Student: Which surface does this minibinder cover on its target, an Smr domain-containing protein from Gammaproteobacteria?
Target: MNDNDIITYCKPGLQKKRFQKLKNGALKIHFEIDLHGKTLAEANDFLDMHIPSLLEKNCNCGLIIHGKGYNSGPGGPKLKSFVQSYLIEHKDTLGFHSASPKDGGTGALYVLFKKHKEEENEKSI
Starting design: QEFEFLSESNAIIVLPDGRIVILPASPILRALLREFRANRGARDAREFLREYRRRLARFDRRDQ

Co-folded model of the target and the binder:
Amino acid sequence: MNDNDIITYCKPGLQKKRFQKLKNGALKIHFEIDLHGKTLAEANDFLDMHIPSLLEKNCNCGLIIHGKGYNSGPGGPKLKSFVQSYLIEHKDTLGFHSASPKDGGTGALYVLFKKHKEEENEKSI
Amino acid sequence: QEFEFLSESNAIIVLPDGRIVILPASPILRALLREFRANRGARDAREFLREYRRRLARFDRRDQ
């Protein structure tokens, strides 16, 4: 995976129109998480610590800043790849896409999660 | 009430529009917190975040 690669994921069931807005940065951004300077283990713990409380507040769309690869921390250049895998495996992820240039480009991504309070009972749509 | 700080210099900033910005502990963040306490004129979350981002951009540019 190269530093300038676009990462993209659209879970089946996410409307194409909504994913297009996510991709273009047109959805309201409720949070930003900056992982700059973290190791993979630190990034995992940081995401585990903060994402649940954000989703509890219905802050389900955000920006995650992970950097390009040269500054991935000790032992590996793969913070970008780690965040991709983390989000794919997260139960609440609906989609993500590398950010537009104004929001960090290929060093960041937009992510959309399921709404915490509504999705528990209304997932069928 | 403009922003909150966690132990170990992590920061959680709530912007006026409700956006939550979570910043990691770092030398940049610690230096800025120290200057902020010294009353250098930055008293609200917007000014703090703008200065943090300005310094982060300079740090990233050093790799020519």

Tutor: It covers a strand edge and the helix beside it. All structures and binding effects here are computed, with nothing measured. The binder's third strand pairs with the target's backbone, Ile20 with His30 and Glu32, and Ile22 with Glu32 and Asp34. Those isoleucines also reach target helix residues Phe46, His50 and Leu54, while binder Arg19 and Arg53 form salt bridges with target Glu32. Mutations are made in the template, the best binder so far.

Student: What are Leu6→Val, Arg19→Lys, Ile22→Leu and Pro24→Ser likely to do to binding?

Tutor: Likely diminish it. Lys19 keeps the salt bridge but loses arginine's hydrogen bond to the target's Ile29 backbone and its packing against Ile29 and His30. Leu22 keeps isoleucine's partners, Ser24 adds hydrogen bonds to target Asp34, and Val6 gives up a faint contact. The shorter lysine is a plausible cause, though not isolated.

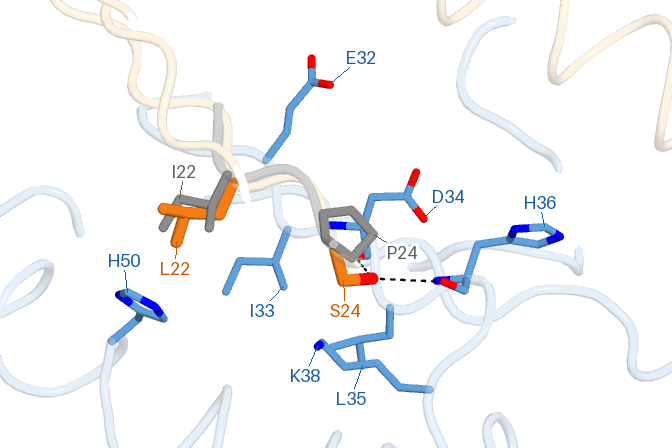
Ile22→Leu and Pro24→Ser near target Glu32, Asp34 and His50, with old side chains gray, new ones orange and target residues blue. Each close-up shows one of several predicted models, with close polar atoms joined by dashes; the text counts only contacts that most of the models share.

Student: Do Leu23→Asp, Pro24→Lys and Arg53→Lys weaken the hold on the target?

Tutor: Yes, the predicted hold is greatly reduced, and no reliable bound arrangement emerges. Binder Leu23 and Pro24 sit by target Asp34, so an aspartate at 23 may be repelled. Lys53 might also reach target Glu32 less well than arginine.

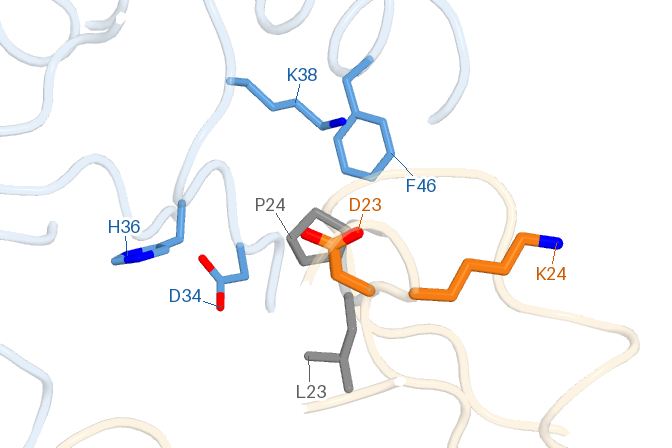
Pro24→Lys and Leu23→Asp, laid onto the earlier design's pose, near target Asp34, His36, Lys38 and Phe46.

Student: Is a design with Ser9→Thr, Asn10→Ser, Leu49→Val and Asp60→Leu expected to keep, gain or lose binding?

Tutor: It is likely to gain binding, and becomes the template. Ser10, on the binder's second strand, packs against target Phe46 as asparagine does, and its hydroxyl can account for a new hydrogen bond to target His50. That may help, but four mutations share the credit. Thr9 and Val49 make no lasting contact, and Leu60, like aspartate, only grazes target His36.

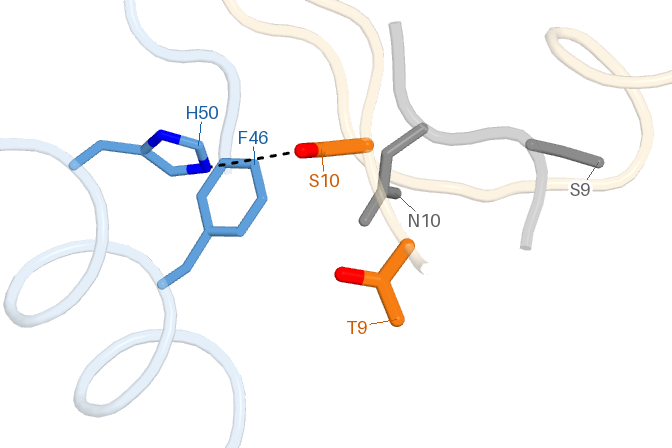
Asn10→Ser and Ser9→Thr near target Phe46 and His50.

Student: How would you classify Leu6→Val, Ile12→Thr, Arg19→Lys and Leu23→Thr: enhancing, neutral or detrimental?

Tutor: Strongly detrimental in the prediction, leaving the binder's placement uncertain. In the template, Ile12 rests on target His50, and Leu23 lightly touches target Asp34 and Phe46. Threonine makes both positions smaller and more polar, which may loosen the packing, while lysine again removes arginine's broad hydrogen-bonding group.

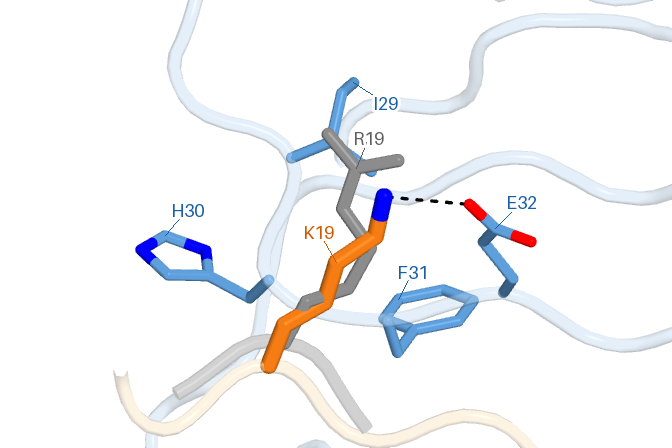
Arg19→Lys near target Ile29, His30, Phe31 and Glu32.

Student: After Arg43→Asn and Leu56→Val, does binding go down?

Tutor: No, predicted binding goes up, and both mutations carry forward. Val56, on the binder's second helix, packs against target His36 as leucine does, and binder Leu23 now settles against target Asp34. Perhaps the smaller valine lets the surfaces approach, though Asn43, in a loop without target contacts, could contribute.

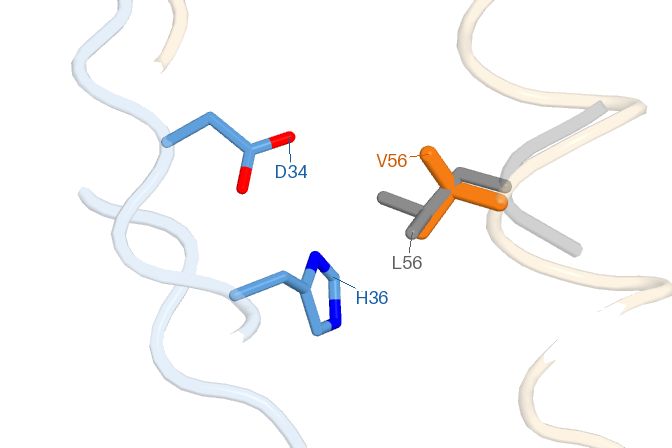
Leu56→Val near target Asp34 and His36.

Student: What should I expect from Ile20→Val and Leu23→Ala?

Tutor: Likely much weaker binding, with no dependable docking. Both trim the binder's pairing strand, where Ile20 packs against target Leu54 and Leu23 against target Asp34. The lost hydrophobic bulk may leave gaps at the interface or within the binder.

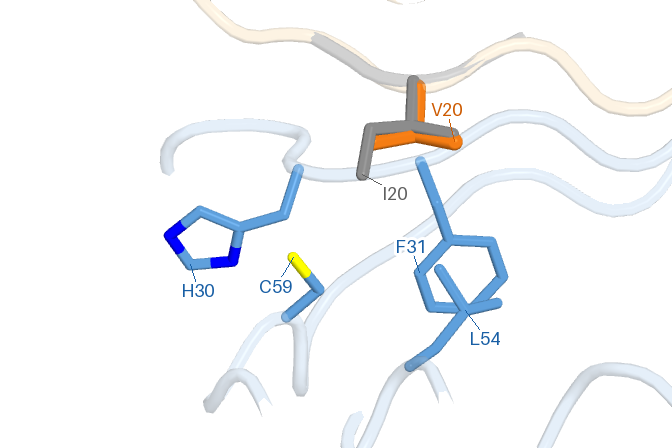
Ile20→Val near target His30, Phe31, Leu54 and Cys59.

Student: Do Glu2→Pro, Thr9→Leu, Ala38→Gly and Arg40→Glu loosen the hold?

Tutor: Yes, the modelled hold is much reduced. Leu9 packs against target Met49, which threonine only brushes, and binder Tyr52 gains a hydrogen bond to target Asp34, but binder Leu23 loses its packing there. The other three mutations make no steady target contact, although glycine could destabilize the binder's first helix.

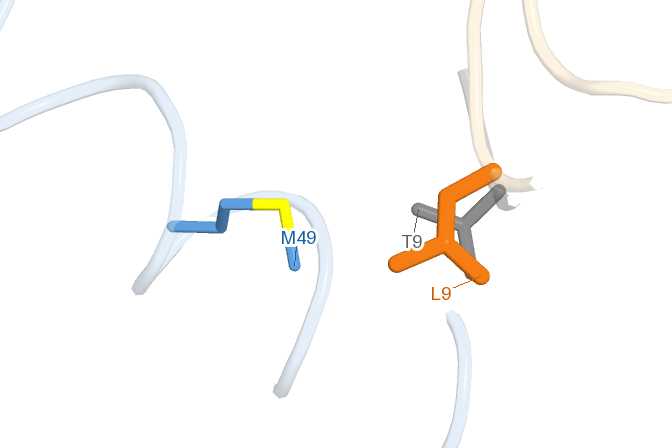
Thr9→Leu beside target Met49.

Student: Would Thr9→Met, Ile20→Trp and Tyr52→Lys keep, gain or lose binding?

Tutor: They are likely to lose a great deal, and the complex cannot be placed with confidence. Binder Thr9 and Tyr52 make only glancing contacts, whereas Ile20 pairs with the target's backbone beside Leu54. Tryptophan may be too bulky there, though its effect is not isolated.

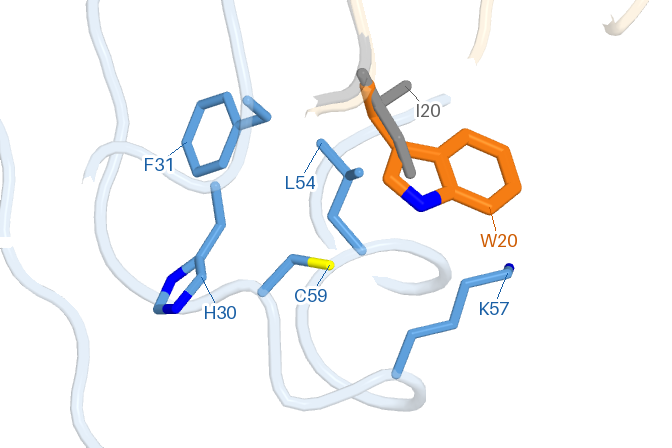
Ile20→Trp near target His30, Phe31, Leu54, Lys57 and Cys59.

Student: Are Ile22→Met and Val56→Met enhancing, neutral or detrimental?

Tutor: Markedly detrimental, as computed. Met22 keeps the backbone pairing and the packing on target Ile33, Phe46, His50 and Leu54, and Met56 still meets target His36. Binder Pro24 and Ala25 gain contacts with target Phe46 and Lys38, respectively, but binder Ser10 loses its hydrogen bond to target His50. Flexible methionines may fit less snugly than compact, branched side chains.

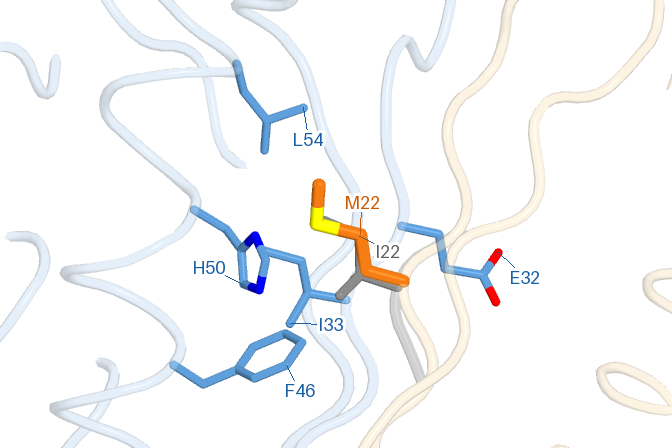
Ile22→Met near target Glu32, Ile33, Phe46, His50 and Leu54.

Student: Does binding fall with Ser10→Asn, Ile20→Tyr, Val21→Ala and Pro24→Lys?

Tutor: Yes, predicted binding falls steeply, with no trustworthy bound structure. The starting design docks with Asn10, so I suspect the pairing strand. Tyrosine may crowd target Leu54, alanine offers target Glu32 less packing than valine, and Lys24 puts a positive charge where proline rests on target Lys38.

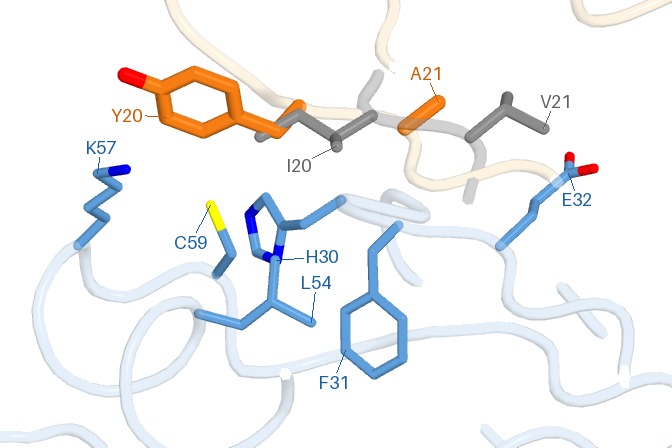
Ile20→Tyr and Val21→Ala near target His30, Glu32 and Leu54.

Student: What are Arg19→His, Ile20→Met, Val21→Thr and Leu60→Val likely to do?

Tutor: Likely diminish binding severely, leaving the docking unresolved. Histidine is shorter than arginine and mostly uncharged, a poor substitute in the salt bridge to target Glu32. Met20 loses the branching that suits strands, Thr21 adds polarity, and Val60 may fall short of target His36, which Leu60 by now packs against. Any of these could contribute.

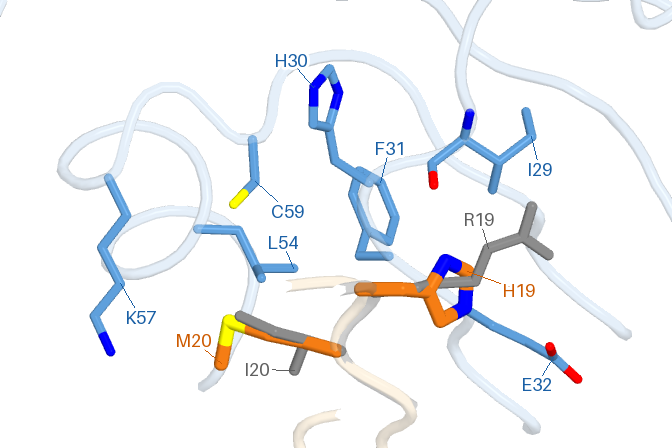
Ile20→Met and Arg19→His near target Ile29, His30, Glu32 and Leu54.

Student: Do Thr9→Val and Val21→Leu reduce the hold?

Tutor: Yes, the expected hold is far weaker. Val9 packs more fully against target Phe46 and Met49, Leu21 still meets target Glu32, and binder Tyr52 gains a hydrogen bond to target Asp34. However, binder Leu23 and Pro24 lose their packing on target Asp34 and Lys38, respectively. As with Leu9, closer contact at this loop may come at the strand's expense.

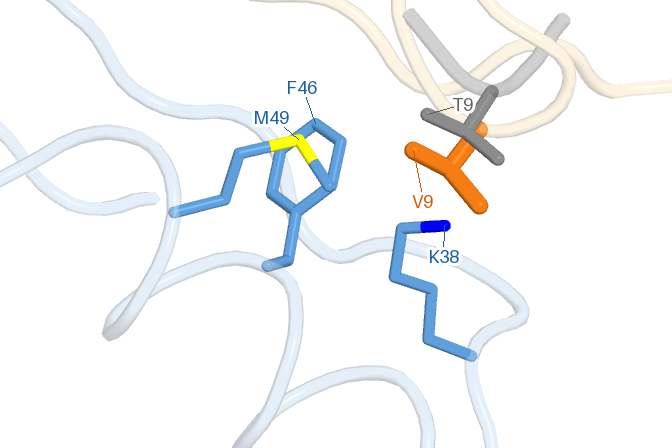
Thr9→Val near target Lys38, Phe46 and Met49.

Student: With Glu2→Arg, Ser7→Thr and Arg40→Thr, is binding expected to be kept, gained or lost?

Tutor: Likely gained, and this becomes the template. All three lie in binder loops, with no steady target contact before or after, so the contacts do not explain the improvement.

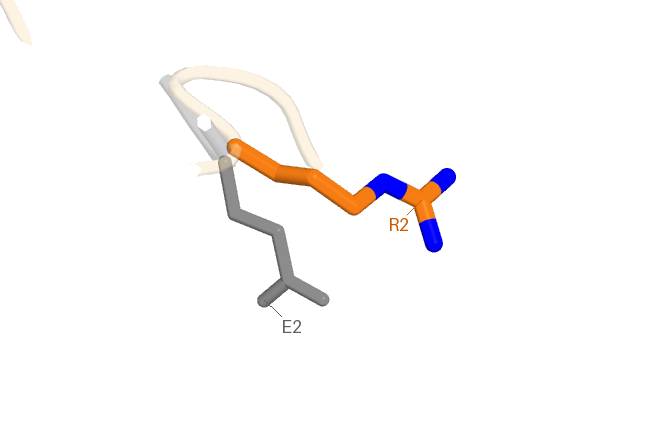
Glu2→Arg, with no target residue near enough to draw.

Student: How do you classify Gln1→Asn with Leu15→Phe?

Tutor: Predicted to be strongly detrimental. Neither position contacts the target, yet binder Arg19 loses its hydrogen bond to target Ile29 and its packing on Glu32, and binder Arg53 loses a salt bridge it has by now with target Asp34. A larger ring on the binder's second strand might disturb these arginines indirectly.

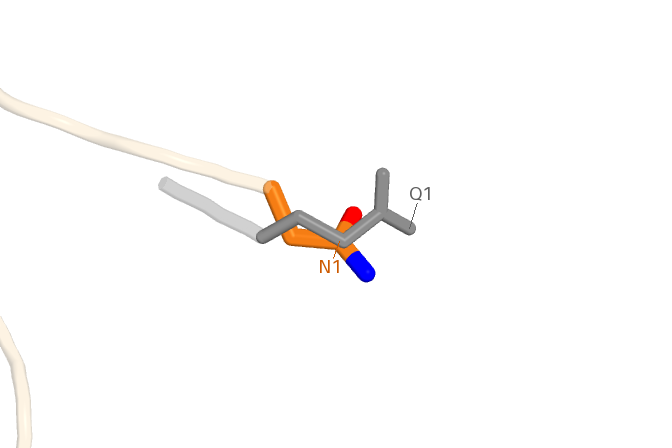
Gln1→Asn, with no target residue within drawing range.

Student: After Ile12→Leu, Ser26→Thr and Phe59→Ala, does binding go down?

Tutor: No, predicted binding stays about level, and the template stands. Leu12 only skims target His50, where isoleucine packs, and binder Ile20 loses its packing on target Leu54. Binder positions 26 and 59 have no lasting target contact. Some loosening is apparently tolerated.

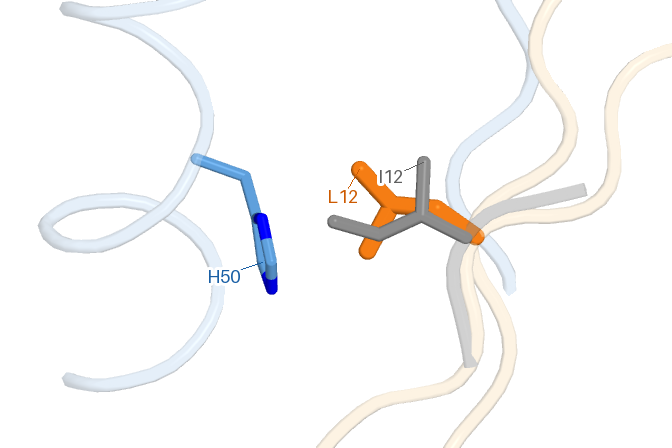
Ile12→Leu beside target His50.

Student: What is Ile12→Leu with Val56→Leu likely to do?

Tutor: Likely diminish binding sharply. Leu56 still meets target His36, but Leu12 leaves target His50. Binder Ser10 loses its hydrogen bond, Ile22 its contact with target Leu54, and Leu23 its packing on target Asp34. Since the previous design tolerates Leu12, suspicion falls on the larger residue at 56, consistent with the earlier valine and methionine designs.

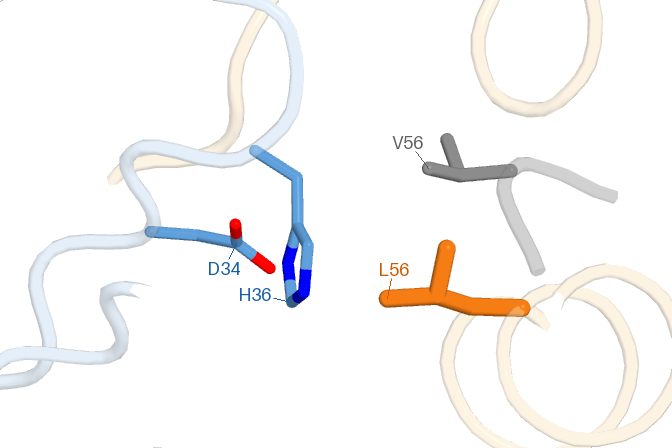
Val56→Leu near target Asp34 and His36.

Student: Do Val14→Tyr and Ile28→Leu weaken the hold?

Tutor: No, the predicted hold is essentially unaffected, so neither is adopted. These positions, on the binder's second strand and first helix, make no steady target contact with either side chain.

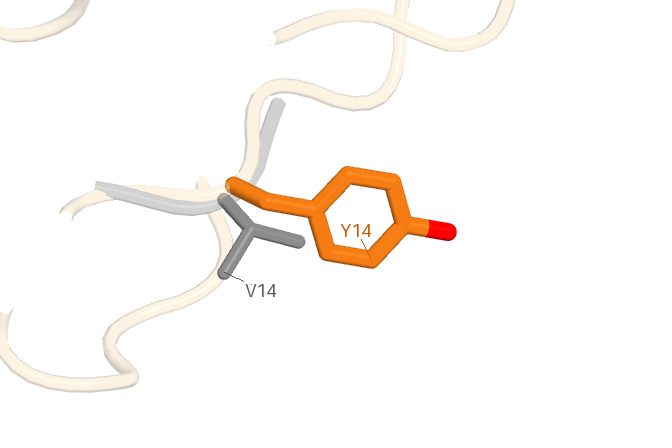
Val14→Tyr, with no target residue close enough to show.

Student: Which design is best overall?

Tutor: The one combining Glu2→Arg, Ser7→Thr, Ser9→Thr, Asn10→Ser, Arg40→Thr, Arg43→Asn, Leu49→Val, Leu56→Val and Asp60→Leu. It is predicted to bind far better than the start, with a confidently modelled interface.
Final design: QRFEFLTETSAIIVLPDGRIVILPASPILRALLREFRANTGANDAREFVREYRRRVARFLRRDQ

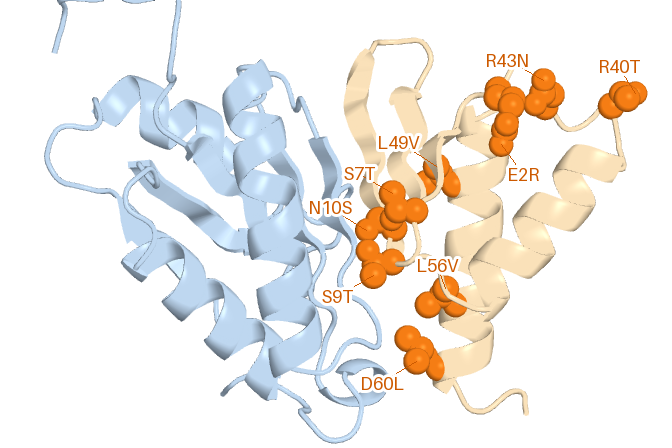
The whole final complex, with the target pale blue, the binder pale orange and side chains that differ from the start as orange spheres.

Student: What does this target want from a binder?

Tutor: The predictions favor a strand paired along target His30 to Asp34, with branched hydrophobic side chains: binder Ile20 and Ile22 toward the target helix, Val21 against target Glu32, and Leu23 followed by Pro24 at target Asp34. They favor arginines at binder 19 and 53 for the acidic target edge, a small hydroxyl at 10 for target His50, and compact Val56 with Leu60 against target His36.

They disfavor shrinking or enlarging binder Ile20, small or polar residues at 23, lysine at 19 or 24, purely hydrophobic residues at 9, and longer ones at 56. These preferences are inferred from grouped mutations, and even changes away from the interface can shift the predicted binding.